# A nanobody against a Saprospiraceae 5-formyltetrahydrofolate cyclo-ligase

The nanobody covers the N-terminal tail and helix of this enzyme from a Saprospiraceae bacterium, along with neighboring loops rich in aspartate. All structures and binding effects here are model predictions, not experimental findings.

Target sequence: MGAIENNNALKKSMRRYFRQLRDAMAPEEKTRAEAAICLQLKETLLTWKARRIHTFLPMDEEVNIWPVIRWALGAGIELSVPKTLADRKLEHLVLKDPDDLASGVFGTSHPRVEIIDSGPYDVILVPGLAFDPQGNRLGYGAGYYDHFLVDHPSAIKVGICFAEQIADFVPHDAHDIPVDTVISELGLYSDQIH

Starting nanobody: QVQLVESGGGLVQPGGSLRLSCAASGFTLSSYSTGWFRQDPGKEREFVAALIGHHDFKAYADSVKGRFTISRDNAKNTLYLQMNNPKPEDTAVYYCARFVSSPSRPDRSNSNYWGQGTQVTVSS

This is the structural model for those sequences.
Amino acid sequence: MGAIENNNALKKSMRRYFRQLRDAMAPEEKTRAEAAICLQLKETLLTWKARRIHTFLPMDEEVNIWPVIRWALGAGIELSVPKTLADRKLEHLVLKDPDDLASGVFGTSHPRVEIIDSGPYDVILVPGLAFDPQGNRLGYGAGYYDHFLVDHPSAIKVGICFAEQIADFVPHDAHDIPVDTVISELGLYSDQIH
Amino acid sequence: QVQLVESGGGLVQPGGSLRLSCAASGFTLSSYSTGWFRQDPGKEREFVAALIGHHDFKAYADSVKGRFTISRDNAKNTLYLQMNNPKPEDTAVYYCARFVSSPSRPDRSNSNYWGQGTQVTVSS
């Protein structure tokens, strides 16, 4: 029987590292990567015939998926987005007007008109600092998505990141919820293990 | 067969130095995240240091930063922990590990691979 290990210090060091790595991307490289990610994401959502999607609203450092968000709204896809609350909680709101947002905590945004939509969702787009090929995710450290994802076992969970954010190993605890696949500018990764 | 064999443990004086080695076989060390943990009897294994695979990033627990250095020799397929200025609280059994993602998803792979451990004792 193996002993329980404590990975908190490792997670902290890796969060610092991957945040710096992401933030150091050249602007032209970042723009090309984002265009490739958006194209692959659109094609994936069309292939899956996704009708109800939960998505993050990108912050400055995250992959800019706003083109996909706007496309999905124009295509009649139902979108919901998180509103960040206190105590590691998210509230999920319908996104109808991407240009009518209110400011929230930690520099986040959410719809000014607050219509609650608790799901179910076909697809959840998930941000993170790092992902591994098995879908484990290194989040920002506050646990918001871990609490959210546990309630949605049937939704397809898609990690969105730059290729530099893919690691061979992401430390995780037994209660962490992996994503089902990861999209980067290099393509669609799945939990296929050889 | 994956194997990790630690060596180099023993008695060391405070302020001295000791180098632990971990000979790996059955896999290429540089292709996987690997590292060192330590354990006192009755306590959980405590993270000490890691090398994160393709990024070659070195992570350390706060308690050993500036004193311990992790490294590897790819030609010898061996992982090292250089322990400088050890303190009595560094006394523990030290384990080499190849990290494996938790089975939080359907998975055919094994749990983390561990060596047998090597005792380090820092005299008080």

Numbering is sequential along each chain, without an antibody scheme. Each mutant is built on and compared with the incumbent, the best design so far, and all edits are in the binder.

## 1. Phe57Gln and Ser109Thr

Phe57 in CDR2 rests against target Ser13 and Tyr17, while Ser109 in CDR3 makes no lasting contact. The binder bearing both edits is predicted to perform like the incumbent, which stays.

In a different pose, Gln57 hydrogen-bonds to target Ser13 and Arg16, and Thr109 remains free. Polar bonds may offset the lost aromatic packing.

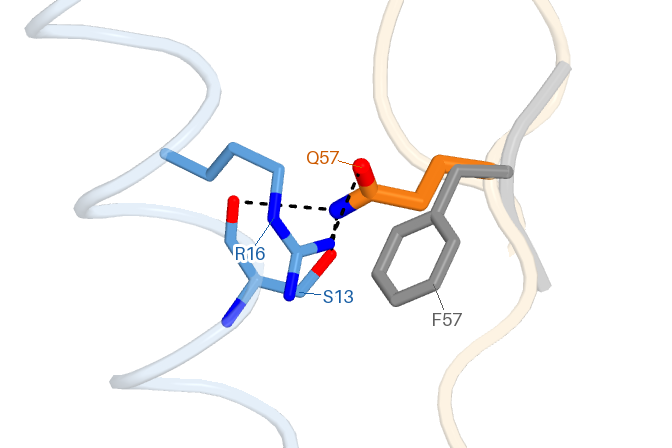
Phe57Gln near target Ser13 and Arg16, with the old binder laid onto the new pose (old side chain gray, new orange, target residues blue). Each close-up shows one of several predicted models, with close polar atoms joined by dashes; the text goes by what most predictions agree on, which may be fewer bonds.

## 2. Tyr32Trp and Arg105Ile

Tyr32 in CDR1 grazes target Asp168, and Arg105 in CDR3 has no regular partner. The mutant's predicted binding is judged far worse.

It cannot be placed reliably on the target. The sparse original contacts do not explain why.

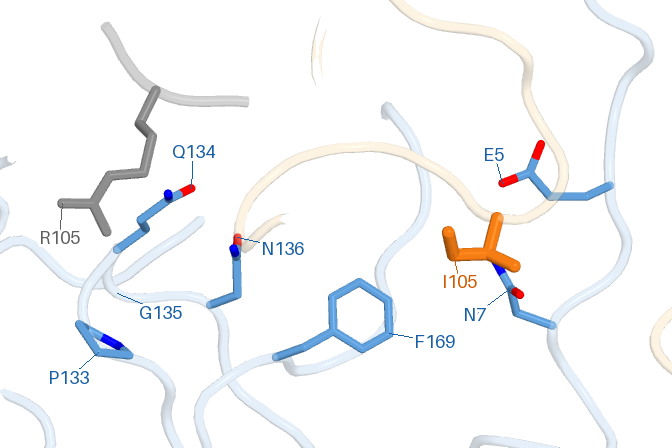
Arg105Ile laid onto the earlier pose, near target Gln134, Asn136 and Phe169.

## 3. Phe99Ser and Ser102Gly

In CDR3, Phe99 lies against target Leu10 and Phe169, and the Ser102 backbone hydrogen-bonds to target His172. Once both edits are made, the predicted interaction is severely undermined.

No dependable pose emerges. Serine would leave a hydrophobic patch uncovered and glycine could loosen the loop, so either may contribute.

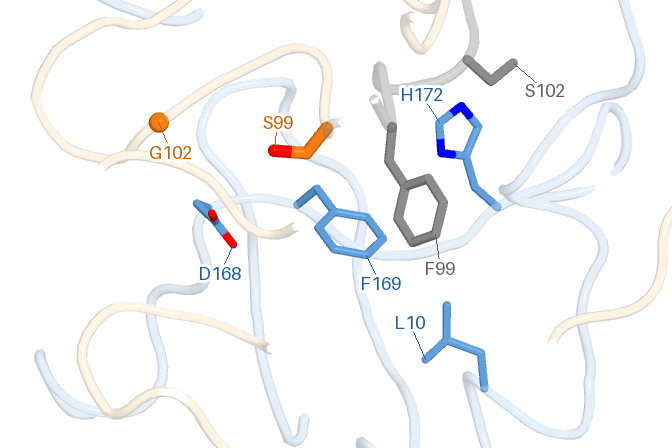
Phe99Ser and Ser102Gly with target Leu10, Asp168, Phe169 and His172.

## 4. Ser33Arg and Phe99Tyr

Ser33 in CDR1 hydrogen-bonds to target Asp168 and touches target Phe169, which Phe99 also meets along with target Leu10. When these edits are modeled, the complex is greatly destabilized.

The binder's placement becomes uncertain. Arginine complements aspartate in charge but may be too long here, and tyrosine may push a hydroxyl into nonpolar surroundings.

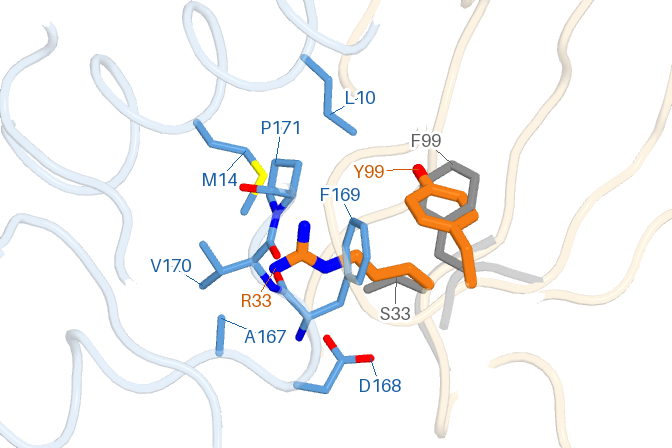
Ser33Arg and Phe99Tyr laid onto the earlier pose, near target Leu10, Asp168 and Phe169.

## 5. Phe99Tyr and Ser104Tyr

Phe99 covers target Leu10 and Phe169, while Ser104 skims target Asn136, His172, Asp176 and Pro178. These CDR3 edits sharply weaken predicted binding.

Again there is no trustworthy pose. Tyr99 is common to this mutant and the previous one, which casts suspicion on it, but a bulky Tyr104 could also crowd the target.

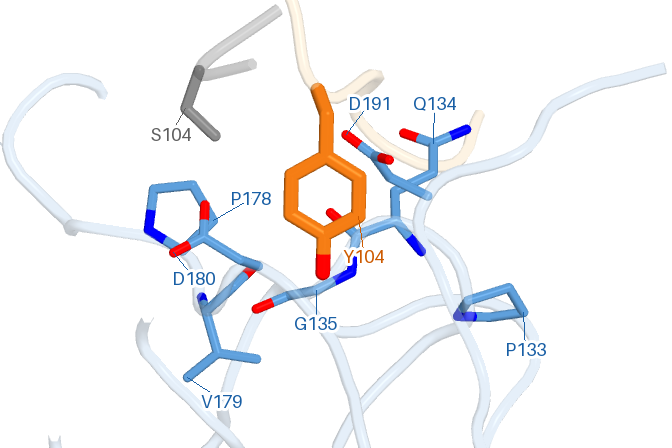
Ser104Tyr laid onto the earlier pose, near target Gln134 and Pro178.

## 6. Ser31Thr and Ser101Asp

Ser31 in CDR1 brushes target Asp168, and Ser101 in CDR3 hydrogen-bonds to target Asp132. If the binder acquires both edits, the complex is expected to be much less stable.

The model finds no convincing arrangement. Asp101 would set one carboxylate against another, a plausible cause that is not separated from the effect of Thr31.

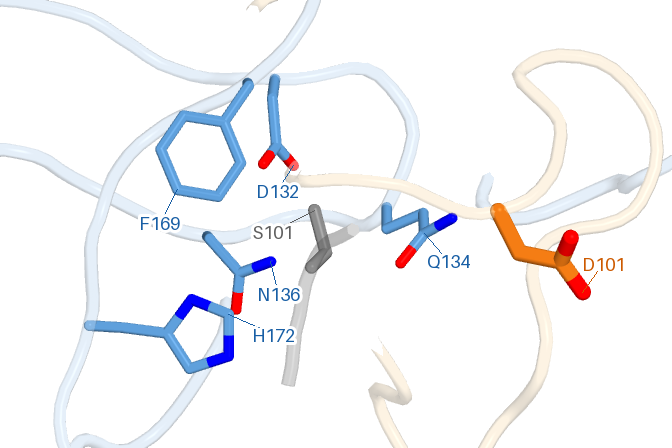
Ser101Asp laid onto the earlier pose, near target Asp132 and Asn136.

## 7. His54Ser and Ser109Asp

Neither His54 in CDR2 nor Ser109 holds a steady contact. The binder bearing these edits is predicted to outperform the incumbent by a wide margin, and both are carried forward.

Ser54 nestles against target Ala167 and Asp168, hydrogen-bonding to the latter's side chain and backbone. Asp109 only grazes target Met1 and Gly2. A small hydroxyl residue reaching the aspartate is the likelier explanation, though neither edit is tested alone.

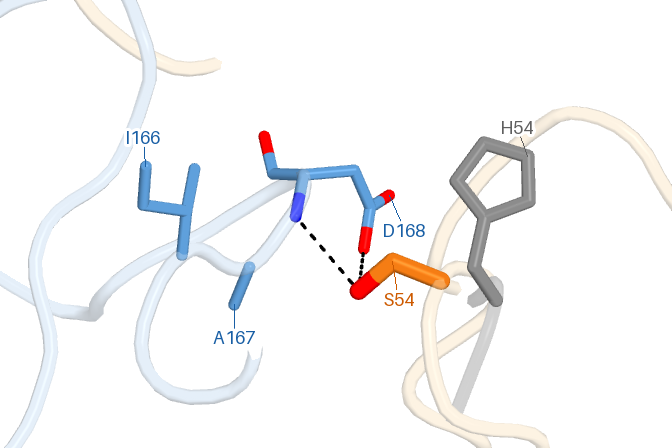
His54Ser with target Ile166, Ala167 and Asp168.

## 8. Pro103Ser and Asn112Tyr

In CDR3, Pro103 lightly touches target Gln134, and Asn112 hydrogen-bonds to target Glu5. Predicted binding is judged better, and this mutant becomes the incumbent.

Tyr112 lies against target Glu5, Asn7 and Phe169 and hydrogen-bonds to Asn7, while Ser103 makes only glancing contacts. Elsewhere, binder Glu44 and Ser111 gain hydrogen bonds to target Asn6 and His172 respectively, and binder Asp62 forms a salt bridge with target Arg16. The ring may help by spanning the target's N-terminal segment and Phe169 loop.

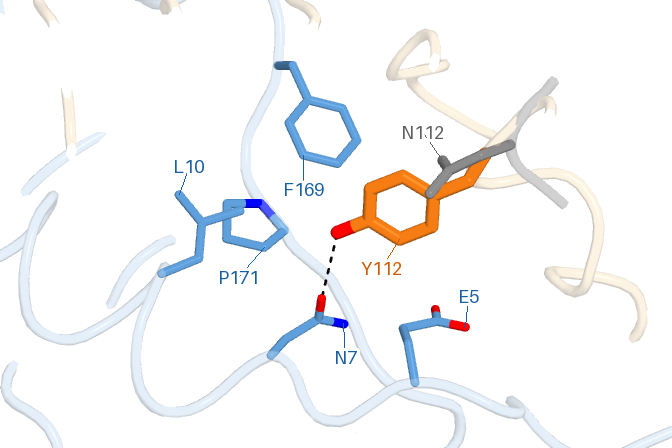
Asn112Tyr with target Glu5, Asn7 and Phe169.

## 9. Ala50Gln and Arg108Glu

Ala50 in CDR2 just reaches target Leu10, and Arg108 in CDR3 has no persistent contact in this incumbent. With both edits made, the modeled interaction is badly undermined.

No pose can be assigned with confidence. Glutamine may not fit beside the leucine, and glutamate may be repelled by target Asp173 and Asp176.

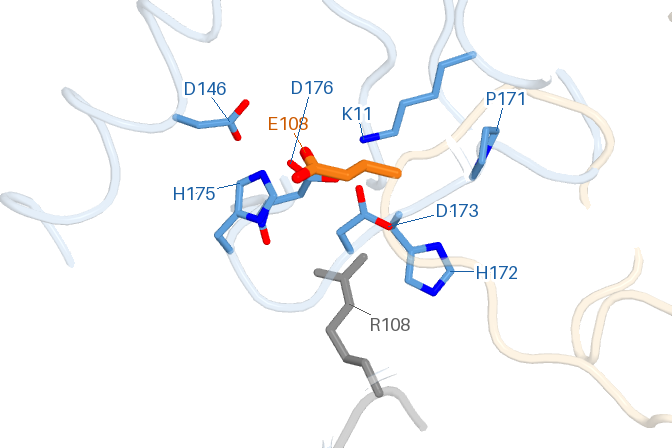
Arg108Glu laid onto the earlier pose, near target His172, Asp173 and Asp176.

## 10. Gly53Ser and Val100Ile

Gly53 in CDR2 skims target Asp168, and Val100 in CDR3 skims target Phe169. When the edits are modeled, the complex is stabilized, so both join the incumbent.

Their own contacts remain light, with Ile100 also brushing target His172. However, binder Arg108 now meets target Pro178 and bonds through its backbone to His172. The benefit may be indirect, through the way CDR3 settles.

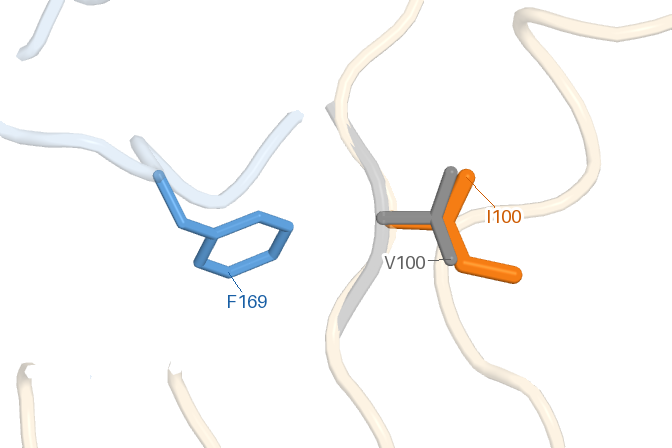
Val100Ile with target Phe169.

## 11. Ser53Tyr and Ala59Gln

Ser53 grazes target Asp168, and Ala59 grazes target Leu10 and Ser13. These CDR2 edits greatly weaken predicted binding, and the incumbent stays.

The mutant has no reliable placement. Both edits enlarge small residues close to the target, suggesting crowding at one or both sites.

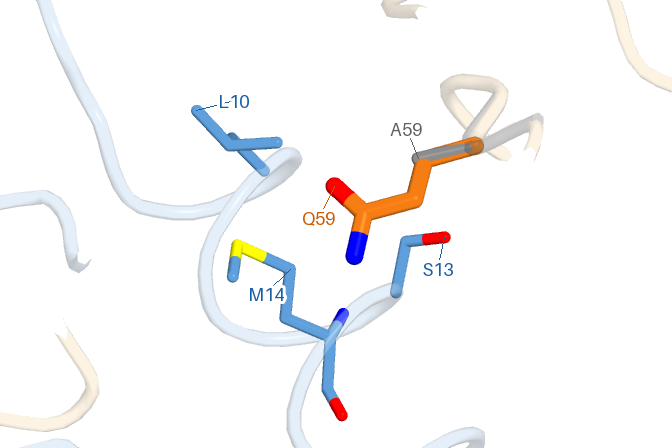
Ala59Gln laid onto the earlier pose, near target Leu10, Ser13 and Met14.

## 12. Ser102Glu and Ser103Asn

The Ser102 backbone now hydrogen-bonds to target Asn136, while Ser103 rests on target Gln134 and bonds to its backbone. With both edits, the complex is expected to be about as stable as before, and neither is kept.

Glu102 only brushes Gln134, and Asn103 retains the packing without the hydrogen bond. Binder Ser101, Ser111 and Tyr112 lose contacts with target Asp132, His172 and Asn7 respectively. The contacts do not explain why these losses are tolerated.

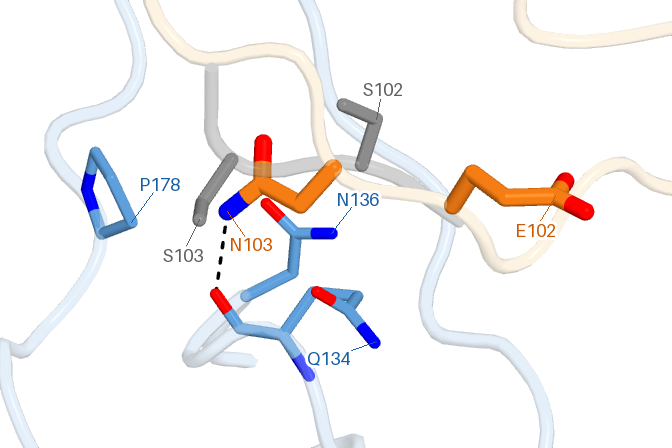
Ser102Glu and Ser103Asn with target Gln134, Asn136 and Pro178.

## 13. Ser33Val and Arg108Lys

Ser33 hydrogen-bonds to target Asp168. Arg108 now lies against target His172 and Pro178 and hydrogen-bonds to target Asn136, His172 and the backbones of Asp173 and Asp176. The binder bearing these edits is predicted to fall far short of the incumbent.

Val33 touches target Phe169 but loses the bonds to Asp168, and Lys108 finds no lasting partner. Binder Ser102 gains a bond to His172, while binder Ser103, Ser111 and Tyr112 lose contacts. The serine hydroxyl, arginine's broad hydrogen-bonding head, or both probably matter.

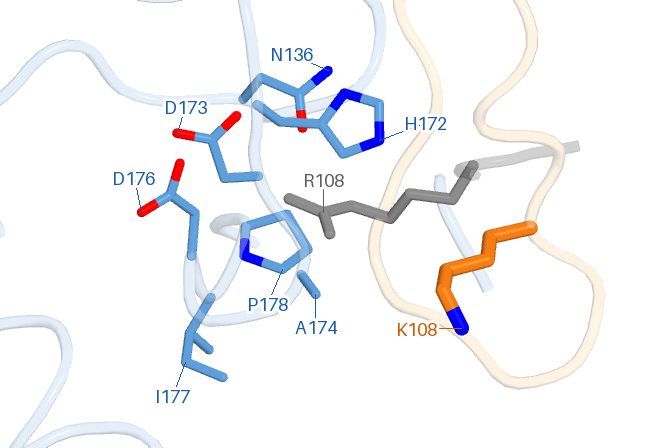
Arg108Lys with target Asn136, His172, Asp173, Asp176 and Pro178.

## 14. Phe57Tyr and Arg108Tyr

Phe57 sits against target Met14 and Tyr17, and Arg108 ties target Asn136 to the His172 loop. The mutant's predicted binding is judged worse.

Tyr57 keeps Tyr17 and hydrogen-bonds to target Ser13 but leaves Met14. Tyr108 retains only packing with His172. The salt bridge from binder Asp62 and the backbone bond from binder Ser102 also disappear. The new bonds apparently do not repay these losses.

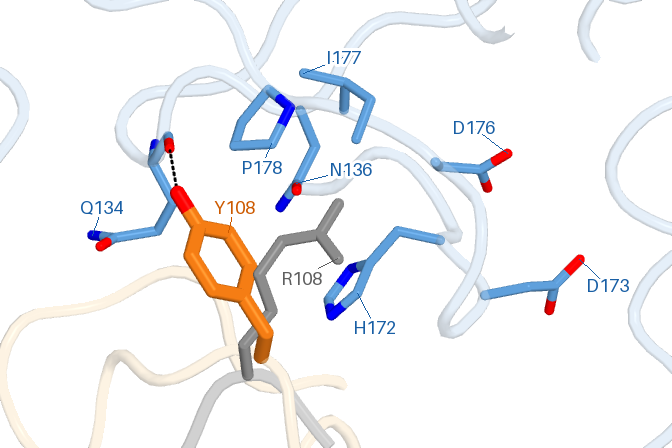
Arg108Tyr with target Asn136, His172, Asp176 and Pro178.

## 15. Phe57Ser and Asp109Val

Phe57 covers target Met14 and Tyr17, while Asp109 grazes target Met1. Once these edits are made, the predicted interaction is severely undermined.

No credible pose remains. Serine may be too short either to pack like phenylalanine or to reach the partners glutamine found, though Val109 may share the blame.

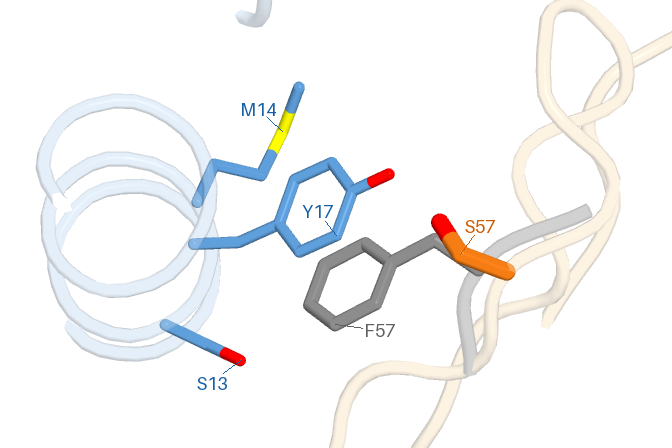
Phe57Ser laid onto the earlier pose, near target Ser13, Met14 and Tyr17.

## 16. Ser33Asp and Phe99Ile

Ser33 bonds to target Asp168, and Phe99 contacts target Leu10 and Phe169. When both edits are modeled, the complex is strongly destabilized.

Its geometry is uncertain. Asp33 would face a like charge, and isoleucine, although hydrophobic, may lack the ring's reach and flat shape.

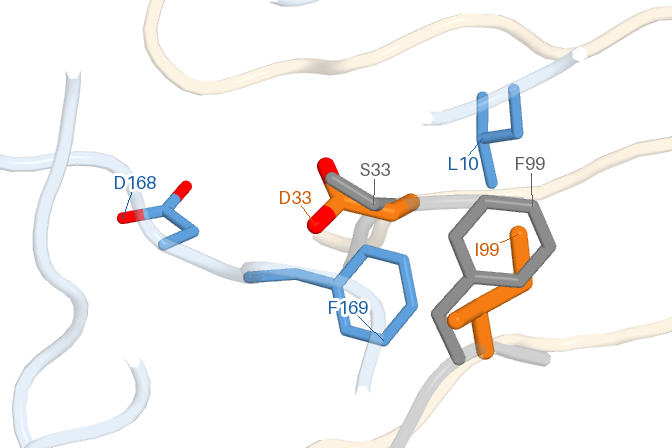
Ser33Asp and Phe99Ile with target Leu10, Asp168 and Phe169.

## 17. Ser101Arg and Tyr112Arg

Ser101 hydrogen-bonds to target Asp132 and Asn136, and Tyr112 spans target Glu5, Asn7 and Phe169. These CDR3 edits greatly weaken predicted binding.

Arg101 merely brushes target Asp168. Arg112 forms a salt bridge with Glu5 but gives up the ring's packing. Binder Ser102 trades Asn136 for Asp132, and binder Ser103 stops resting on target Gln134. Complementary charge seems a poor substitute for close fit.

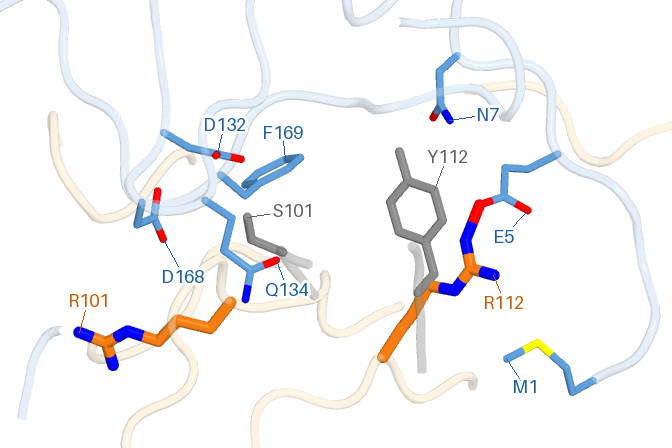
Ser101Arg and Tyr112Arg with target Glu5, Asn7, Asp132, Asp168 and Phe169.

## 18. Phe57Arg and Ser103Asn

Phe57 lies against target Met14 and Tyr17, and Ser103 engages target Gln134. If the binder acquires both edits, the complex is expected to be far less stable.

The model cannot settle on a pose. Asn103 is tolerated in mutant 12, so Arg57 is the stronger suspect, perhaps because it brings positive charge to a helix already bearing target Lys12 and Arg16.

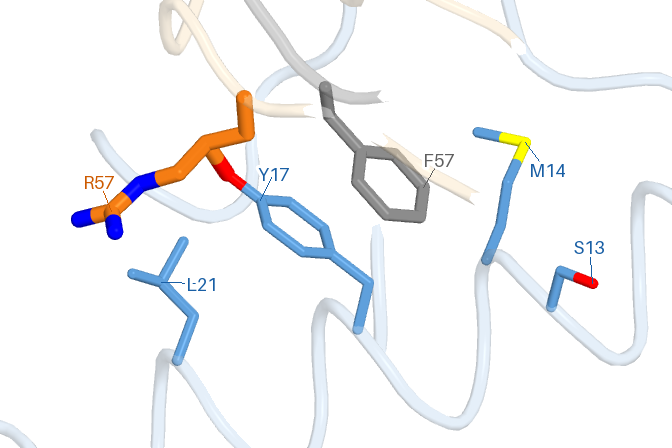
Phe57Arg with target Ser13, Met14, Tyr17 and Leu21.

## The best design and what the target favors

Mutant 10 is the best overall, with a confidently modeled interface and far better predicted binding than the start. It carries Gly53Ser, His54Ser, Val100Ile, Pro103Ser, Ser109Asp and Asn112Tyr.

Final nanobody: QVQLVESGGGLVQPGGSLRLSCAASGFTLSSYSTGWFRQDPGKEREFVAALISSHDFKAYADSVKGRFTISRDNAKNTLYLQMNNPKPEDTAVYYCARFISSSSRPDRDNSYYWGQGTQVTVSS

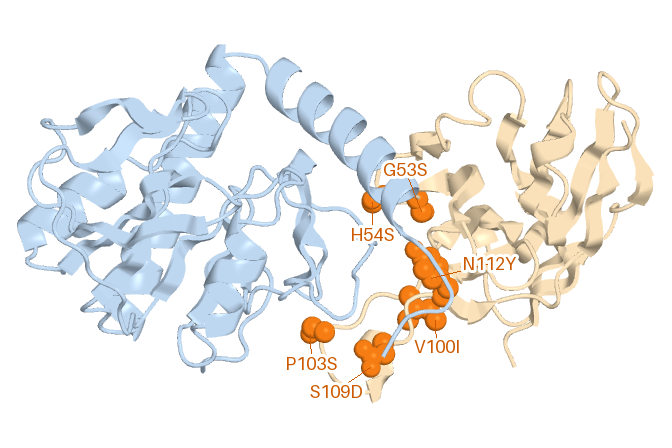
The final complex, with the target pale blue, the binder pale orange and side chains that differ from the start as orange spheres.

Because edits come in pairs, individual preferences are inferences. The predictions favor small hydroxyl side chains facing the target's aspartates: binder Ser33 and Ser54 at Asp168, and binder Ser101 at Asp132. They also favor binder Arg108, which bonds along the target's His172 loop.

Aromatic rings suit the more hydrophobic patches, with binder Phe99 on target Leu10 and Phe169, Tyr112 between target Asn7 and Phe169, and Phe57 on target Met14 and Tyr17. Glutamine at 57 also appears workable on the starting design, in another pose. The binder's framework adds backbone bonds from Arg45 to the target's N-terminal tail, and salt bridges from Asp62 to target Lys12 and Arg16. Binder positions 102 and 103 tolerate some polar change.

The predictions argue against extra bulk at binder positions 50, 53 and 59, acidic residues at 33, 101 and 108, and replacing Phe99. They also discourage trading a closely fitting serine or aromatic ring for arginine, even where the target offers an opposite charge.